Mutating an antibody Fv against Hydrogenobaculum FliS

The binder covers a helical surface of the flagellar protein FliS from an unclassified Hydrogenobaculum, where many acidic side chains lie among basic and hydrophobic ones. Nothing here is measured: all structures and binding effects are computational predictions.

Target sequence, possibly a single domain: MYQNLKDSYVENMLFSANPLQLIIIAYDKAIEFMELAIEAIDAGLDNIDNLIKKCEYITKATEAVAILHDSLNFEKGGQVAKDLSNFYRVILEGLLIANQKNDKELLQNMIMMLSGVKQAWEELERREYGSKSVATEKAAPAV

Starting antibody: VH: QVQLQQSGTELVMPGASVKMSCKASGYTFTSSDMHWVKQRPGQGLEWIGSIKPKDGSTSHNEKFKGKATLTVDESSSTAYMQLSSLTSEDSAVYFCSRYRLSTKSLDYWGQGTSVTVSS VL: DIVLTQSPAILSVSPGERVSFSCRASQNISFKLHWYQQRTNESPRLIIKYYNRLESGIPSRFSGSGSGTDFTLSINSVESEDIADYYCQQVLELPYTFGGGTKLELK

The two are predicted to dock like this:
Amino acid sequence: MYQNLKDSYVENMLFSANPLQLIIIAYDKAIEFMELAIEAIDAGLDNIDNLIKKCEYITKATEAVAILHDSLNFEKGGQVAKDLSNFYRVILEGLLIANQKNDKELLQNMIMMLSGVKQAWEELERREYGSKSVATEKAAPAV
Amino acid sequence: QVQLQQSGTELVMPGASVKMSCKASGYTFTSSDMHWVKQRPGQGLEWIGSIKPKDGSTSHNEKFKGKATLTVDESSSTAYMQLSSLTSEDSAVYFCSRYRLSTKSLDYWGQGTSVTVSS
Amino acid sequence: DIVLTQSPAILSVSPGERVSFSCRASQNISFKLHWYQQRTNESPRLIIKYYNRLESGIPSRFSGSGSGTDFTLSINSVESEDIADYYCQQVLELPYTFGGGTKLELK
């Protein structure tokens, strides 16, 4: 996944002004809205304002993940794009379930899953655009 | 109404230890990591380390390994920091703060615990 | 460790003036920078996250800009309640580090 992401997907994104940052920001927004949904549940859903907030935040998280999914380039991304597509579908299905069941544990698990994949994007950004000098100075293990 | 209530001012002797508390309320304690920050008078902020309330795992600034020990009591929603082998350089205000994974930011802070190490 | 250098150490301004705070990182930190405000005898308060995202409840006169190594916090019309110390923080890698701070004071 990492090398395929580097070789084909990232190169095709070079015509955008820092496309890796845009992806990372979208992940952060999805995670943030899931955090806010958990807080709305913690505040008590017997209060209609908190119920409305929970639904709105999960909807916004869903929109962020849907944009990530719809932005995939299968022609250039190959198996990496297919793997990311499956991942986003799992998250989208989980958001629907968490919204229906007010499931904080599922939201937390999806936050952790997104955070793990985001770290892979952040590592790629450090190596290719903004953090390459840091990775080179650290050289061992990979850079 | 997230609230982090810290324990009170400590006046201690050099070489002693002190343990301070940070009681969380207004959110699910296990949903966010707790971070600790040091501020000496007239100086800036220094990150000490963090603890995950869910499993007690920690991360430390290398400068504070062996100096600061972080623990939690999930049942009371309380985080603790113990400082050992105190010197005058440990005289400071110590903050606990809630960590947001989405932005890696410290979005809510306790009021601080002042520690004074007498000479 | 990533070093953040804030300048100047002290800003003296009149109410209504525009002011800018500088934070320079020792290496590229992408957009991974936060700004905190600390009024006298208070705890730090998050005001800007990820260099330019205004935290909820913070007045719109605050803004952030920059990228990579050079970051700026701005207040477009200083009010008396803005008198405080301001700190930047990097969150690219552990240990997370803070700048030395800039004190904002009234003339």

Numbering is sequential along each chain. At the start, heavy-chain CDR-H3 lies against target I31, E32, E35 and E39, and CDR-H1 reaches target D42 and K104. The light chain covers target Q21, I24, I25 and D28 and forms salt bridges with target E32 and E122. Each step is built on the current lead, the best design so far, and compared with it.

Step 1. Heavy-chain L101I, in CDR-H3, gives a predicted gain. Like leucine, the isoleucine rests against target S115 and hydrogen-bonds through its backbone to target E35. Branching closer to the backbone may steady the loop, but the unchanged contacts do not explain the result. This design becomes the current lead.

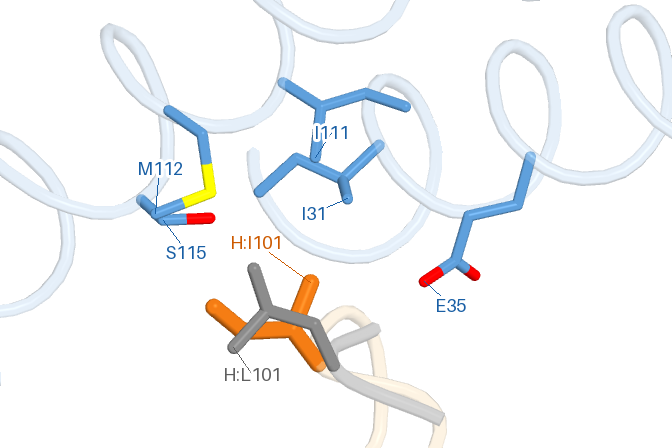
Heavy-chain L101I near target I31, E35, I111 and S115, with the old side chain gray, the new one orange and target residues blue. Throughout, dashed lines are the polar contacts of just the one model drawn; the discussion ignores those that don't recur across predictions.

Step 2. Light-chain F31L, in CDR-L1, produces a predicted loss. Phenylalanine lies against target Q21 and I25, whereas the smaller leucine reaches only Q21. The missing hydrophobic contact may be the cost in this pose. The current lead keeps F31.

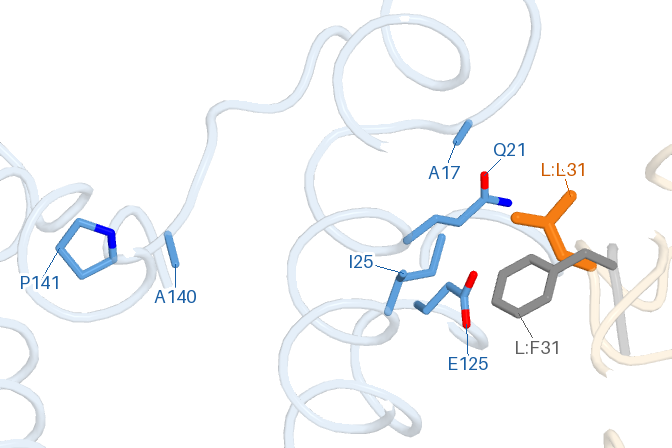
Light-chain F31L beside target Q21, I25 and E125.

Step 3. Heavy-chain S32F and T103S together bring a predicted gain. In CDR-H1, S32 has no lasting target contact, while F32 settles against target E35 and E39, plausibly covering the nonpolar stems of these glutamates. In CDR-H3, T103 only grazes target E32, and S103 loses that touch. The ring is an appealing explanation, but the pose also shifts and neither mutation is tested alone. Both are carried forward.

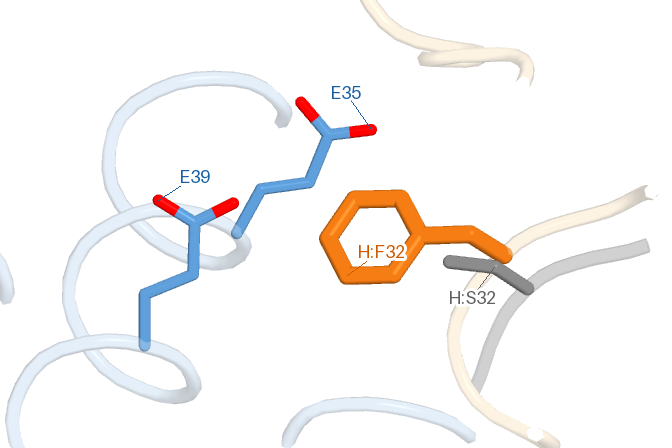
Heavy-chain S32F with target E35 and E39.

Step 4. Pairing heavy-chain F29L with light-chain F31L yields a predicted gain. Heavy-chain position 29, in CDR-H1, has no steady target contact with either residue. Light-chain L31 gives up target I25 and only brushes target Q21. The pose shifts, however: the heavy-chain T30 backbone now hydrogen-bonds to target Q108, and heavy-chain I101 meets target I31 and I111, a good hydrophobic match. Since F31L alone is a predicted loss in step 2, its effect may depend on context, or the repositioned heavy chain may outweigh its cost. Both mutations enter the current lead.

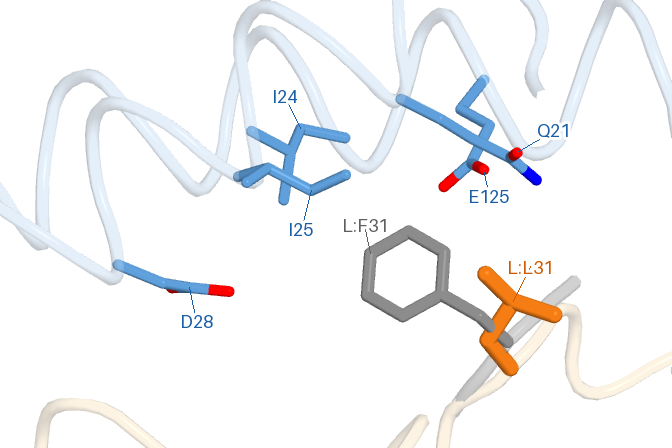
Light-chain F31L near target Q21, I24 and I25.

Step 5. A predicted loss follows heavy-chain K54F with light-chain Y50T. In CDR-H2, K54 hydrogen-bonds to target Q108, which phenylalanine cannot do. In CDR-L2, threonine loses the tyrosine's faint contacts with target D28 and K118. Elsewhere, heavy-chain T30 lets go of target Q108 and I101 leaves target I31. A new backbone bond from heavy-chain S102 to target K118 and firmer contact of light-chain L31 with target Q21 apparently do not compensate. Neither mutation is kept.

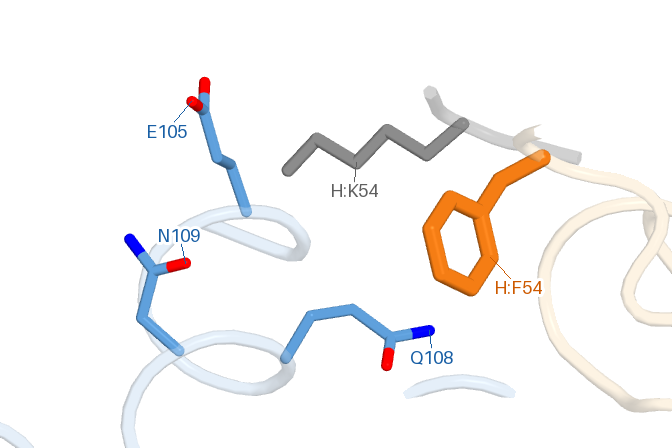
Heavy-chain K54F near target E105, Q108 and N109.

Step 6. Heavy-chain S31D and I101L result in a predicted loss. In CDR-H1, S31 hydrogen-bonds to target D42. Aspartate instead touches target I38, forms a salt bridge with target K104 and makes a backbone bond to target Q108, but it also puts a negative charge beside D42. Leucine at 101 keeps the bond to target E35 while losing target I31 and I111, and the backbone bonds of heavy-chain T28 and T30 disappear. Repulsion and poorer packing may both contribute, the latter in keeping with the preference for isoleucine in step 1. The current lead stands.

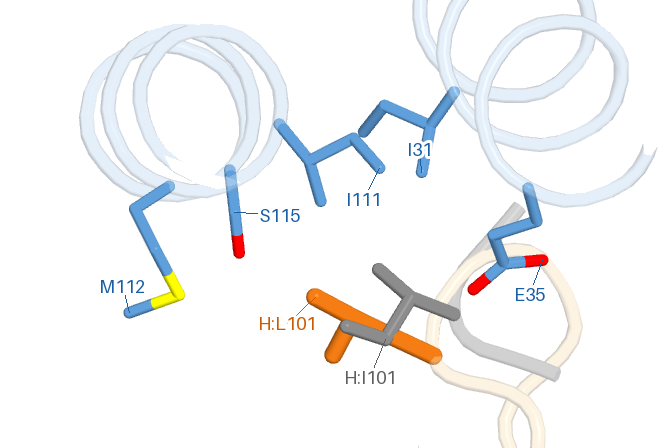
Heavy-chain I101L among target I31, E35, I111 and S115.

Step 7. With heavy-chain K54H and light-chain L31M, predicted binding is essentially unchanged. Histidine loses the lysine's hydrogen bond to target Q108, while the longer, flexible methionine trades a faint touch on target Q21 for packing against target I25. The pose shifts. These effects may cancel, or the K54 bond may matter little. Neither mutation is adopted.

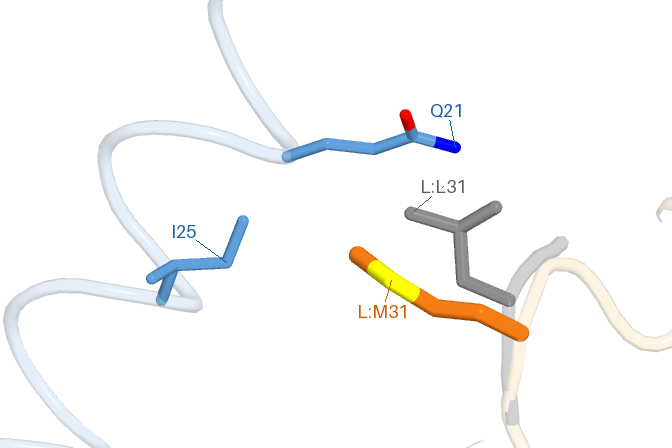
Light-chain L31M with target Q21 and I25.

Step 8. Heavy-chain K54L and R100K cause a large predicted loss. Leucine merely skims target Q108, where K54 forms a hydrogen bond. In CDR-H3, R100 makes salt bridges with target E35 and E39; lysine still lies against E35 but pairs only with E39. Arginine's broad charged group is better suited to spanning neighboring carboxylates. As step 7 tolerates losing the K54 bond, R100K is the likelier cause, though it is not isolated. Both mutations are dropped.

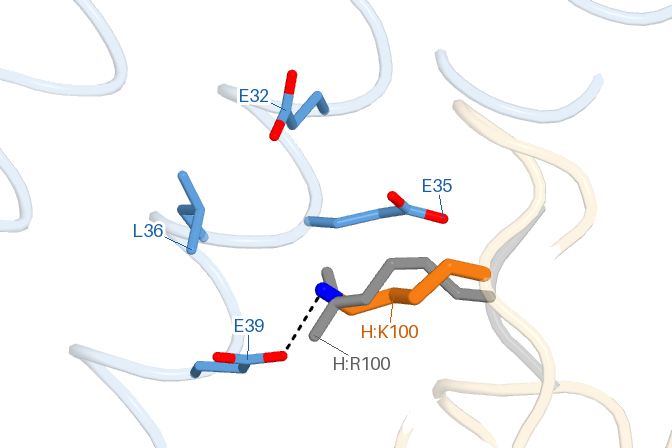
Heavy-chain R100K facing target E32, E35 and E39.

Step 9. The combination of heavy-chain F32H and S103T shows a large predicted loss. In the current lead, F32 lies against target E35 and E39, and S103 has no steady contact. The variant cannot be placed on the target with confidence, so its contacts are unknown. Threonine at 103 is compatible with the earliest designs, which casts tentative suspicion on the smaller, more polar histidine ring. F32 and S103 stay.

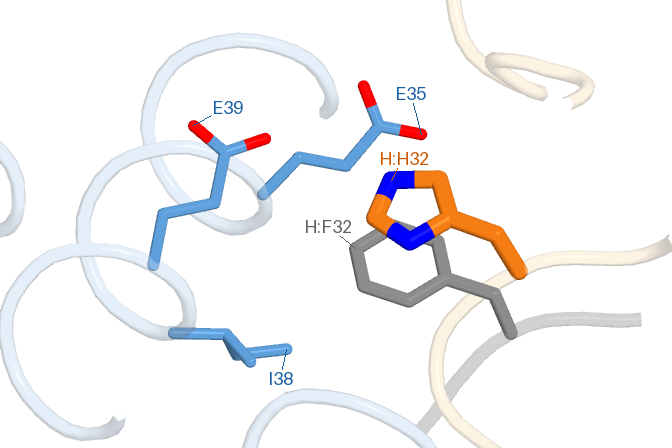
Heavy-chain F32H near target E35, I38 and E39.

Step 10. Light-chain N28S and L92R leave predicted binding about level. In CDR-L1, serine loses the asparagine's glancing contacts with target Y129 and S133. In CDR-L3, L92 hardly reaches target R126, whereas arginine lies against it and forms a salt bridge with target E125. That attraction may be offset by the like charge of R126. The current lead is retained.

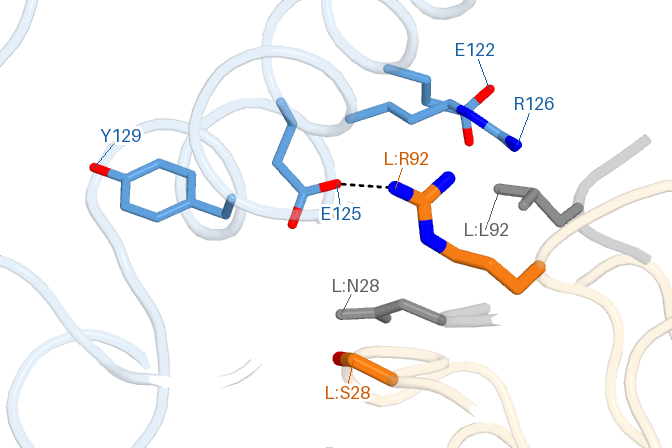
Light-chain L92R and N28S near target E122, E125, R126 and Y129.

Step 11. Heavy-chain S57G with light-chain S30G makes no clear predicted difference. Heavy-chain position 57, in CDR-H2, has no steady target contact before or after. In CDR-L1, the hydrogen bond from S30 to target Q21 gives way to a slight touch on target Y129, and heavy-chain T30 loses its backbone bond to target Q108. Neither bond appears essential here. The glycines are not carried forward.

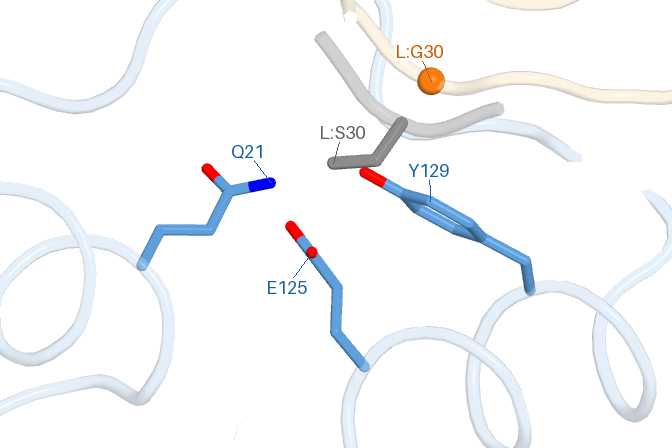
Light-chain S30G near target Q21, E125 and Y129.

Step 12. Heavy-chain T28V and R98N deliver a predicted gain. In CDR-H1, valine keeps the backbone bond to target D42 and packs against that residue, giving up threonine's side-chain bonds to target D42 and K104. At the base of CDR-H3, asparagine abandons arginine's salt bridge with target E39. Other heavy-chain residues move in: V2 meets target E39, Y27 meets target D42, and S31 hydrogen-bonds to target K104. Meanwhile heavy-chain F32 leaves target E39, R100 loses its salt bridge with target E35, and I101 leaves target I31. Closer packing around E39 and D42 may outweigh these losses, and the missing E35 bridge cannot by itself explain step 8. Both mutations join the current lead, with their separate effects unknown.

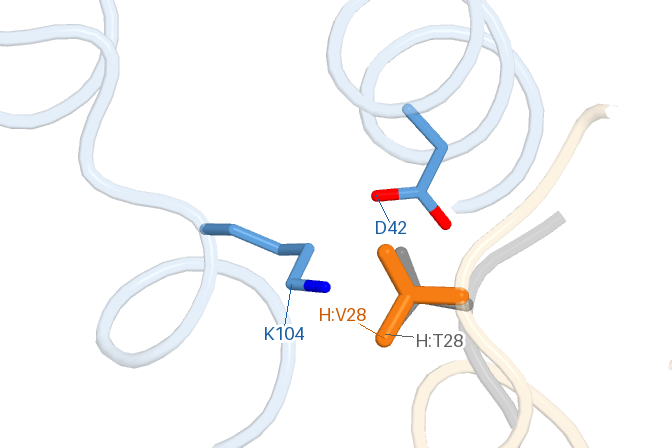
Heavy-chain T28V beside target D42 and K104.

Step 13. Light-chain S30H alone leads to a large predicted loss. Serine now sits in loose contact with target Q21 and E125, and the histidine variant has no reliable pose. Given that glycine is tolerated in step 11, the likely problem is a ring too bulky for the space. S30 remains.

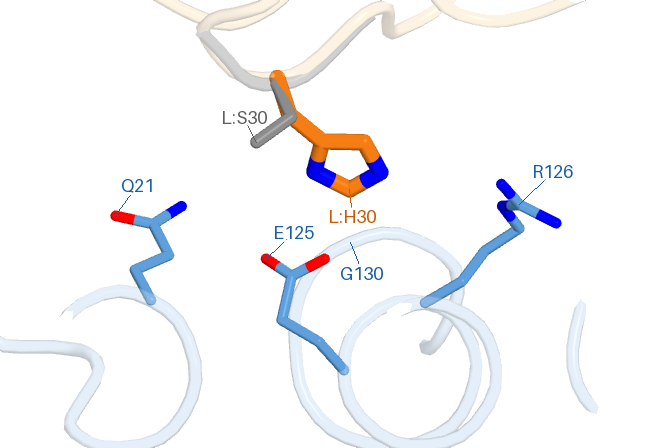
Light-chain S30H, laid onto the earlier design's pose, near target Q21, E125, R126 and G130.

Step 14. For heavy-chain T30Y with Y108F, the result is a large predicted loss. In CDR-H1, the backbone bond from T30 to target Q108 fades to a marginal contact. In CDR-H3, Y108 packs against target E39 and hydrogen-bonds to it, while phenylalanine, lacking the hydroxyl, does neither. Heavy-chain F32 regains target E39, but V2 loses it, and S31 loses its bonds to target K104 and Q108. Either the added bulk or the missing hydroxyl could unsettle this region. Neither mutation is kept.

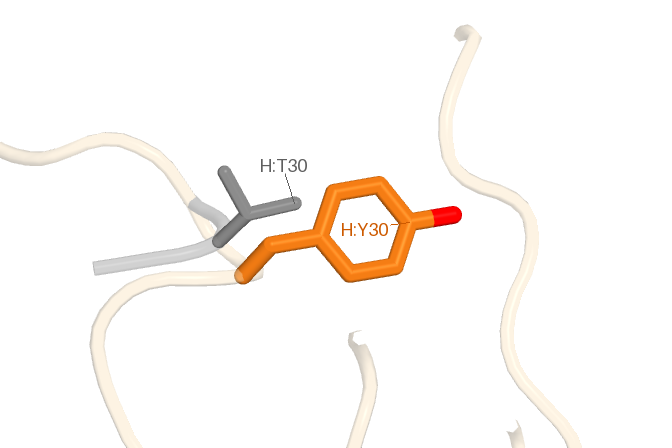
Heavy-chain T30Y, with no target residue close enough to be drawn.

The best design overall comes from step 12. It carries heavy-chain T28V, F29L, S32F, R98N, L101I and T103S plus light-chain F31L, and it shows a large predicted gain over the start, with a confidently modelled interface.

Final antibody: VH: QVQLQQSGTELVMPGASVKMSCKASGYVLTSFDMHWVKQRPGQGLEWIGSIKPKDGSTSHNEKFKGKATLTVDESSSTAYMQLSSLTSEDSAVYFCSNYRISSKSLDYWGQGTSVTVSS VL: DIVLTQSPAILSVSPGERVSFSCRASQNISLKLHWYQQRTNESPRLIIKYYNRLESGIPSRFSGSGSGTDFTLSINSVESEDIADYYCQQVLELPYTFGGGTKLELK

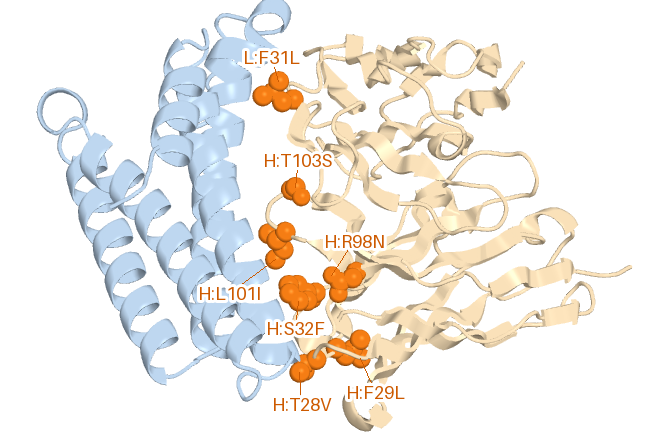
The final complex, with the target pale blue, the binder pale orange and side chains that differ from the start as orange spheres.

The predictions favor a binder that meets the acidic stretch of target E35, E39 and D42 with both packing and hydrogen bonds. On the heavy chain, that means valine at 28 against D42, phenylalanine at 32 over E35 and I38, and arginine at 100 and tyrosine at 108 toward E39, although these preferences all come from paired mutations. The best-isolated preference is isoleucine over leucine at heavy-chain 101, which ends up against target I111. Small polar heavy-chain residues complete the fit: T30 and S31 bond to target Q108, S31 also to D42 and K104, and S102 to E35 and K118.

On the light chain, the favored design keeps K32 paired with target E122, and K49 and R53 with target E32, though none of these is varied. Y50 lies against target D28, a hydrophobic residue at 31 faces target Q21, and position 30 stays small. The predictions argue against bulk at light-chain 30 and, less certainly, against bulk at heavy-chain 30, histidine at heavy-chain 32 and an acidic side chain beside target D42. They do not reward salt bridges for their own sake: designs that add one fail to improve, while the best design gives some up.